The target was a bacterial acyl-CoA thioesterase.

Target sequence: MSWIDIAAAIAAQRHSNKDVVTASIDRINFVAPVYKGWVVNLKASVNYTSRTSMEVGVRVDAEDPKTGETFHTATAYTTFVALGANGKPIEVPSLELTTEDDKRRFSEGKARREQRLKEKRQD

Starting minibinder: QVDIDIENQHPIPPREGEERAYEATSKDKDGRPLRLRIILFVPRPNGSQPEYVMRIEIYDPNQ

Predicted structure:
Amino acid sequence: MSWIDIAAAIAAQRHSNKDVVTASIDRINFVAPVYKGWVVNLKASVNYTSRTSMEVGVRVDAEDPKTGETFHTATAYTTFVALGANGKPIEVPSLELTTEDDKRRFSEGKARREQRLKEKRQD
Amino acid sequence: QVDIDIENQHPIPPREGEERAYEATSKDKDGRPLRLRIILFVPRPNGSQPEYVMRIEIYDPNQ
């Protein structure tokens, strides 16, 4: 959790320019080896924002430095809430949705948030 | 597993093309120590949003 959490938090902190706290983590792990001497690459982007929260998508690949081959290791969707100086939630900047990839990532992030909220209800 | 906890993190001088770099330690699934070099790159475009790239180099402490 620490590597993914750190990479995700960087993206959220830089988007909001605020302290952030983790609200949820949805993680999909792939079976791939990581050996001593290998490299792990984590790529993080903010996919979705609501008023005070952000979803960061993180892709994790392991790389064999001898061959340059990469193996998809994990994907995670981490939700953060931005905190103001008083420690309470504060608004985050909206995303610019100009490309089809922007719109797709936003729509998928919104759907994931709606599902998480549905699961928290006592239905 | 990429969920190994990072310990004793401290900054080190970044190399050419790196925004920030750190040394750290961790442990593998068997509790054996690992040394890490953690690199943050200058963000790159991913559509209209920045993509933040973090690279972790994993070393045996006896090498």

All structures and binding effects described here were predicted by a model, and experiments might show otherwise.

The first design carried the binder mutations Ile4Val/Arg55Lys. Ile4 had rested against the target's Trp3 and made a backbone hydrogen bond to it. Arg55 had touched target Val39, hydrogen-bonded to Asn41 and formed a salt bridge with Glu63. Predicted affinity was essentially unchanged, and the starting binder remained the current lead. Val4 and Lys55 kept some packing but none of the polar bonds, suggesting that those bonds were dispensable.

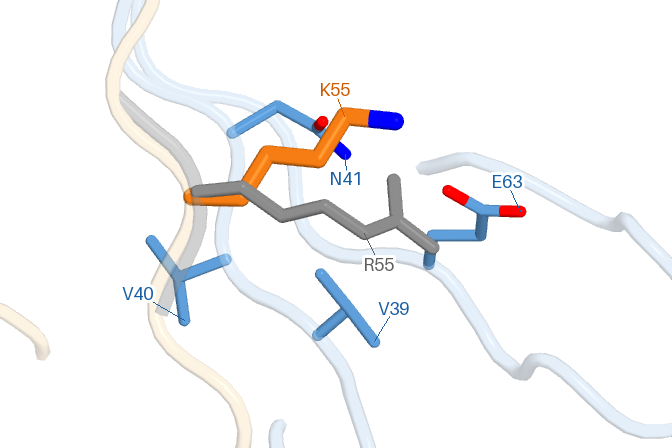
Arg55Lys beside target Val39, Val40, Asn41 and Glu63, with the old side chain gray, the new one orange and target residues blue. Throughout, dashed lines are the polar contacts of just the one model drawn; a bond that most other predictions lack is treated as absent in the text.

Ser48Tyr/Tyr52Trp enlarged a loop serine, hydrogen-bonded to target Thr98 and Asp102, and a strand tyrosine lying on the target helix at Ile10, Ala11 and Arg14. This design was a far poorer predicted binder. Trp52 kept the same partners, whereas Tyr48 only grazed its own, and nearby binder Asn46 lost its hydrogen bond to target Ser45. A bulky ring probably fitted badly in the polar loop, although the tryptophan may have contributed.

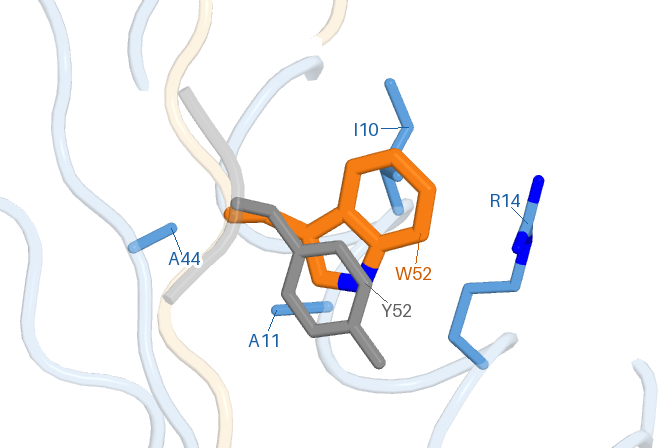
Tyr52Trp with target Ile10, Ala11, Arg14 and Ala44.

Next came Leu40Met/Asn46Gln/Gly47His. Leu40 had touched target Ile10, Asn46 had hydrogen-bonded to target Ser45 and Arg105, and Gly47 had only skimmed the surface. The modelled interaction got weaker. Met40 still reached Ile10, but neither Gln46 nor His47 held a contact, and binder Ser48 lost part of its hydrogen bonding. The larger side chains may have disturbed the loop, particularly by removing glycine's backbone freedom.

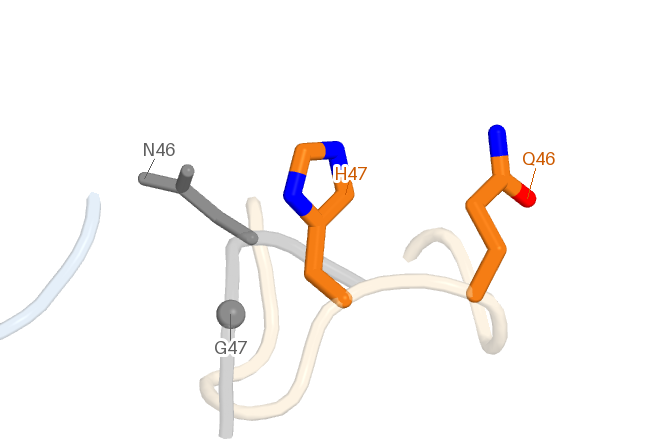
Asn46Gln/Gly47His, with the old binder laid onto the new pose and no target residue close enough to draw.

Leu34Thr/Ile58Val/Asp60Glu altered residues around the target's Lys36, which Leu34 had touched and Asp60 had held in a salt bridge. Ile58 had paired its backbone with target Gly37 and Trp38. The design ranked about level with the current lead and was not kept. Thr34 drew away and Glu60 made no salt bridge, but Val58 preserved the pairing and binder Asp28 formed its own bridge to Lys36, which may have compensated.

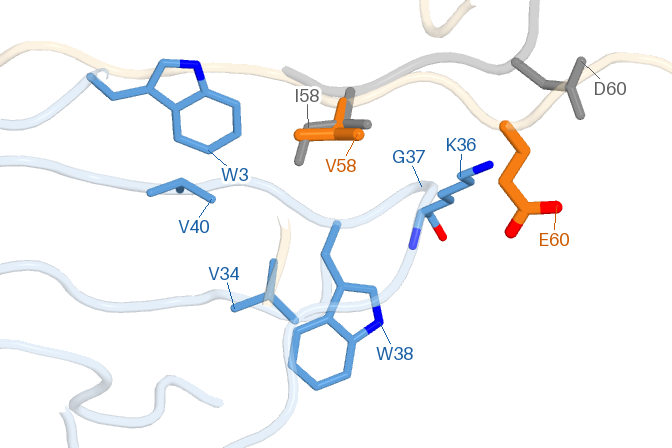
Ile58Val/Asp60Glu with target Trp3, Val34, Lys36, Gly37, Trp38 and Val40.

Val53Gly/Ile56Val trimmed the binder's fourth strand, which ran along a target strand. Val53 had hardly met the target, while Ile56 had packed against target Trp3 and Leu42. Expected affinity stayed much the same, and the current lead stood. Val56 lost Leu42 but retained Trp3 and its backbone pairing with target Val40, which apparently sufficed.

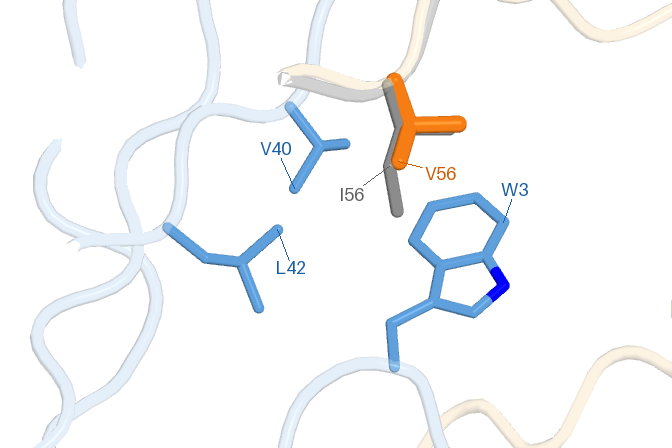
Ile56Val with target Trp3, Val40 and Leu42.

Asp28Ser/Asp60Glu changed one aspartate that had brushed target Lys36 and another that had formed a salt bridge with it. The modelled interaction held steady, and neither mutation was adopted. Ser28 made no lasting contact, but Glu60 kept the bridge, so the flexible lysine seemed able to accommodate either length of acid.

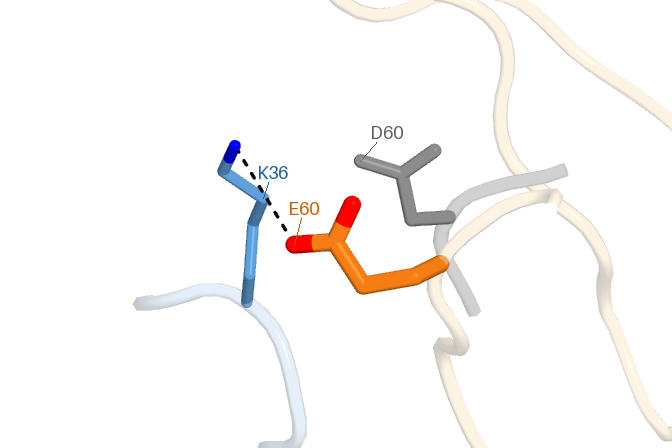
Asp60Glu beside target Lys36.

In Asn46Glu/Ser48Ala/Arg55Met, the asparagine and serine had hydrogen-bonded to target Ser45, Thr98, Asp102 and Arg105, and the arginine had engaged target Val39, Asn41 and Glu63. The combination was expected to reduce affinity. Glu46 had no stable partner, Ala48 merely touched target Glu96, and Met55 retained only Val39. Since position 55 had earlier shed its polar bonds without evident cost, the losses at 46 and 48 were the likelier cause.

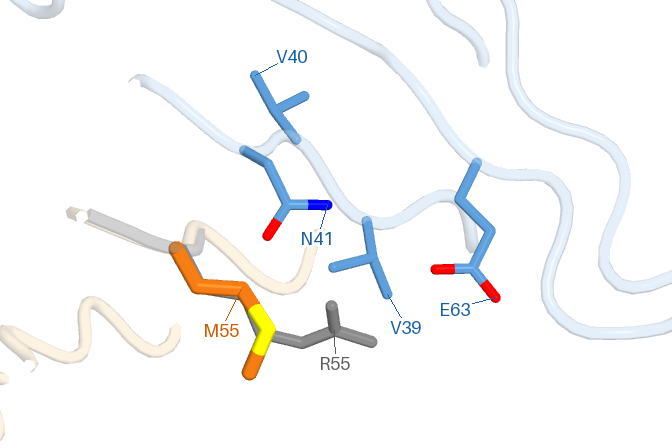
Arg55Met with target Val39, Val40, Asn41 and Glu63.

Ile4Gln/Asn46Lys replaced the isoleucine on target Trp3 and the asparagine bonded to target Ser45 and Arg105. This design was a better predicted binder and became the current lead. Gln4 kept the backbone hydrogen bond to Trp3, while Lys46 gave up Ser45 and lay against Arg105 despite their shared positive charge. Packing by the long lysine chain may have helped, but the contacts did not clearly explain the gain, and neither mutation was tested alone.

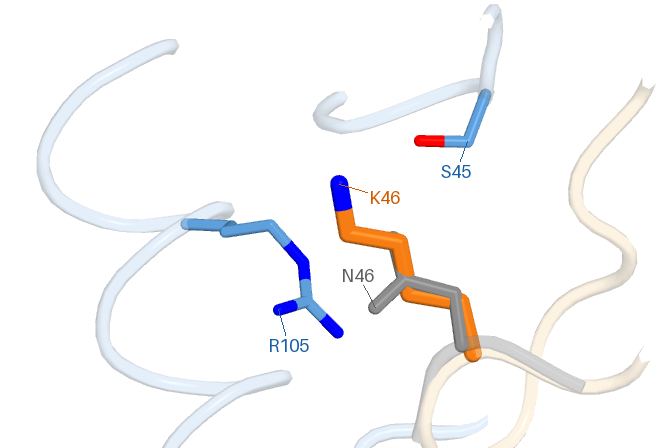
Asn46Lys with target Ser45 and Arg105.

On this background, Pro43Lys/Tyr52Phe changed a loop proline that had grazed target Arg14 and the tyrosine on the target helix. The ranking hardly moved, and the current lead was retained. Lys43 of the binder sat near the target's own Lys43, a like charge. Phe52 reproduced the tyrosine's contacts, implying that the hydroxyl added little to the ring's packing.

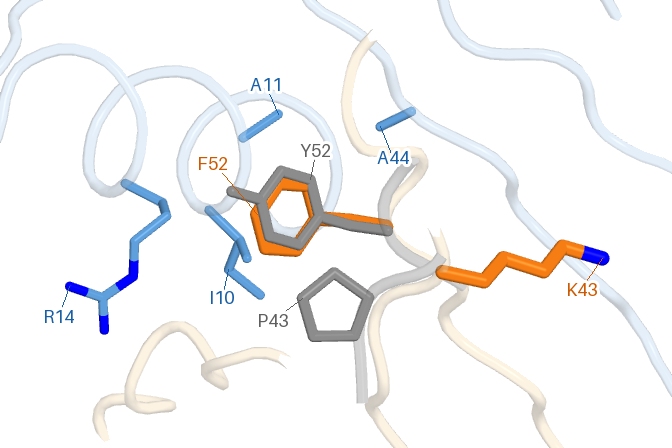
Pro43Lys/Tyr52Phe with target Ile10, Ala11, Arg14 and Ala44.

Lys46Tyr/Arg55Gln exchanged the lysine on target Arg105 and the arginine on target Val39 and Asn41. By the model, this design was much less likely to bind. Gln55 preserved both contacts, but Tyr46 held none, and the binder's N-terminal loop lost interactions with target Trp3, Arg27 and Val34. The rigid ring at 46 was the more plausible cause, though it was not isolated.

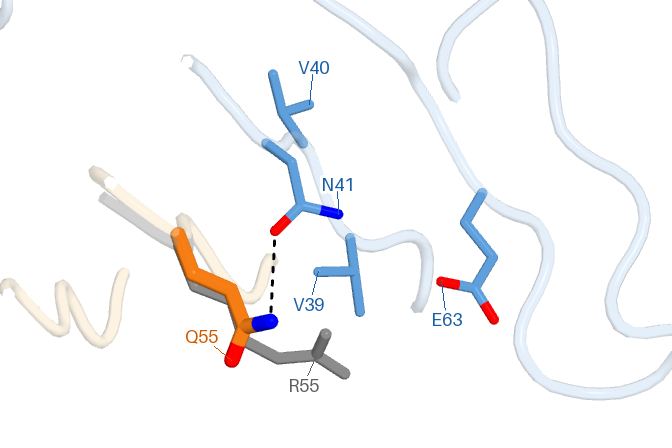
Arg55Gln with target Val39, Val40, Asn41 and Glu63.

Lys46Gln/Ser48Lys again replaced the partner of target Arg105, along with the serine that had touched target Glu96 and bonded to Thr98 and Asp102. It ranked lower than the current lead. Neither new residue settled on the target. Even beside acidic residues, lysine apparently could not stand in for a small, closely placed hydroxyl.

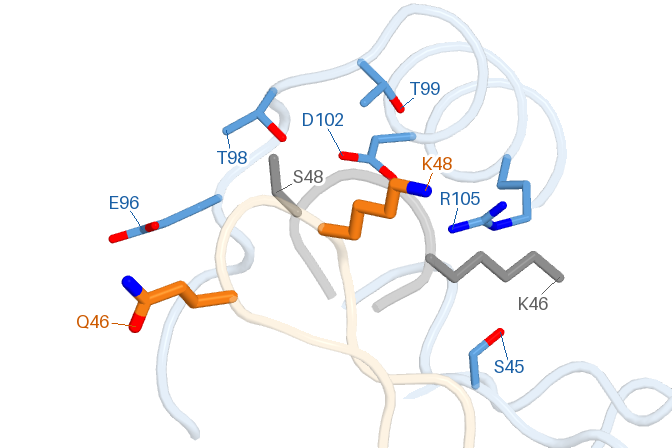
Lys46Gln/Ser48Lys with target Ser45, Glu96, Thr98, Thr99, Asp102 and Arg105.

Asp5Ser/Gln9Phe/Glu57Val involved peripheral residues. Asp5 had brushed target Met1, Gln9 had lacked a stable contact, and Glu57 had skimmed target Trp38 and Val39. Together the mutations were expected to enhance affinity, and this design became the current lead. The new side chains still made little or no contact. However, binder Val2 gained backbone pairing with target Val34 and packing against Tyr35, and binder Gln4 paired its backbone with target Trp3. The benefit may therefore have been indirect, through a better-seated N-terminal loop.

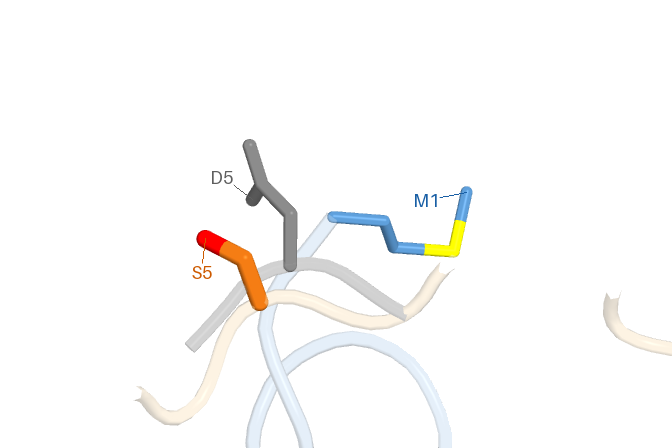
Asp5Ser beside target Met1.

Lys46Asp/Pro61Ala followed. In the new lead, Lys46 had both packed against target Arg105 and made a backbone hydrogen bond to it, while Pro61 had scarcely reached target Lys36. The modelled interaction weakened. Asp46 nevertheless formed a salt bridge with Arg105 and a hydrogen bond to target Ser45, and Ala61 had no partner. The newly gained N-terminal contacts disappeared, perhaps outweighing the complementary charges.

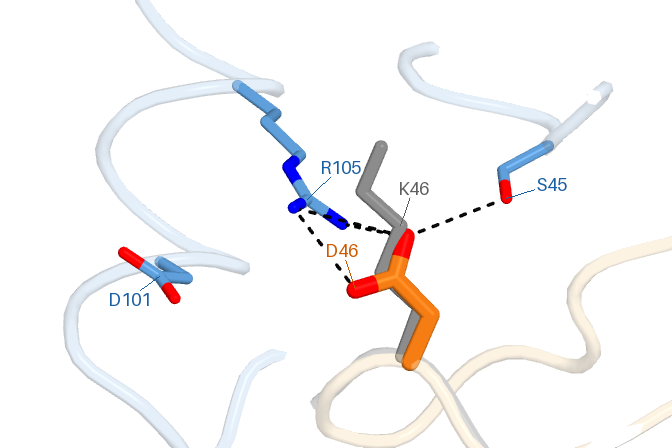
Lys46Asp with target Ser45, Asp101 and Arg105.

In Gln4Met/Glu19Ile/Ala21Val, Gln4 had packed and hydrogen-bonded with target Trp3, Glu19 had formed a salt bridge with target Arg14, and Ala21 had been out of contact. The result was a poorer predicted binder. Met4 kept Trp3 and added target Phe30, but neither Ile19 nor Val21 engaged the target. Losing the salt bridge plausibly cost more than the extra packing returned.

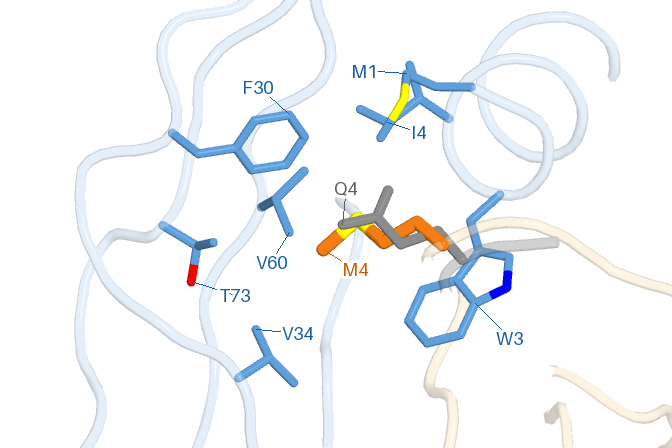
Gln4Met with target Met1, Trp3, Ile4, Phe30, Val34, Val60 and Thr73.

Thr25Ile/Val42Thr changed a strand residue and a loop residue, neither in regular contact with the target. Predicted affinity was about the same, and the current lead stayed. The replacements also remained off the interface, consistent with tolerant positions.

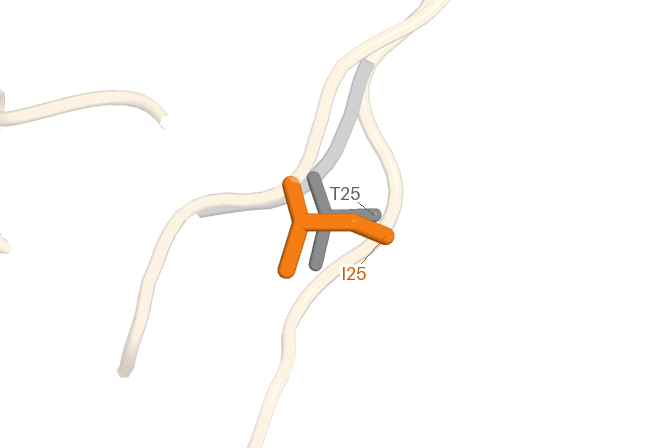
Thr25Ile, with no target residue near enough to draw.

Val2Ala/Lys46Leu/Glu51Gln altered the valine on target Trp3, Val34 and Tyr35, the lysine on target Arg105, and a glutamate against target Lys43. The model rated this design less likely to bind. Leu46 and Gln51 still touched their partners, but the hydrogen bond to Arg105 was gone. Ala2 lost contact altogether, and binder Gln4 lost its hydrogen bonds to Trp3. Loosening at either the N-terminus or position 46 could have been responsible.

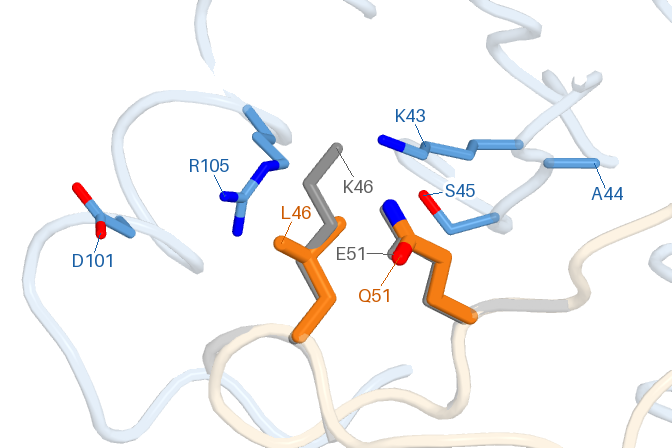
Lys46Leu/Glu51Gln with target Lys43, Ala44, Ser45, Asp101 and Arg105.

The best design overall carried Ile4Gln/Asp5Ser/Gln9Phe/Asn46Lys/Glu57Val. It ranked far higher than the starting binder, and its interface was predicted with confidence.

Final sequence: QVDQSIENFHPIPPREGEERAYEATSKDKDGRPLRLRIILFVPRPKGSQPEYVMRIVIYDPNQ

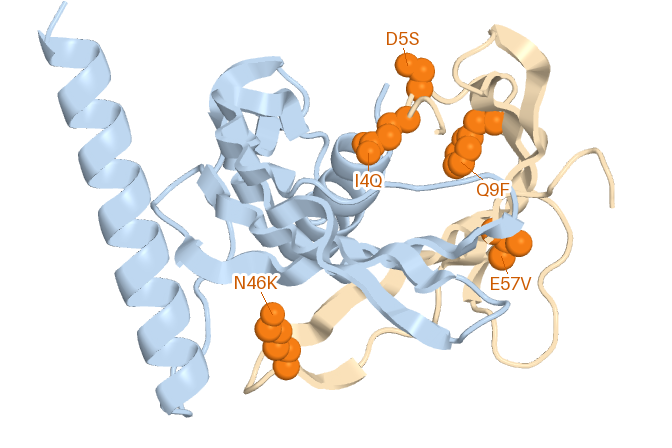
The final complex, with the target pale blue, the binder pale orange and side chains that differ from the start as orange spheres.

For this target, the predictions favored a binder strand whose positions 52, 54, 56 and 58 paired with the target backbone between Gly37 and Ala44. Its side chains, an aromatic ring at 52 and aliphatic or methionine residues at the others, covered the target's N-terminal helix and Leu42. On one flank, the preferred arrangement was an N-terminal loop held against target Trp3 by Val2, Gln4 and Ile6. On the other, it was a small, hydrogen-bonding serine at 48 for target Thr98 and Asp102, lysine at 46 alongside target Arg105, and probably an acid at 19 facing target Arg14.

The predictions disfavored designs that replaced Ser48 or Lys46, shortened Val2 or removed the charge at 19, although each of these changes came with other mutations. Conservative substitutions at binder positions 55, 56, 58 and 60 appeared tolerated. An added salt bridge or hydrophobic contact did not raise predicted affinity when established contacts were lost elsewhere.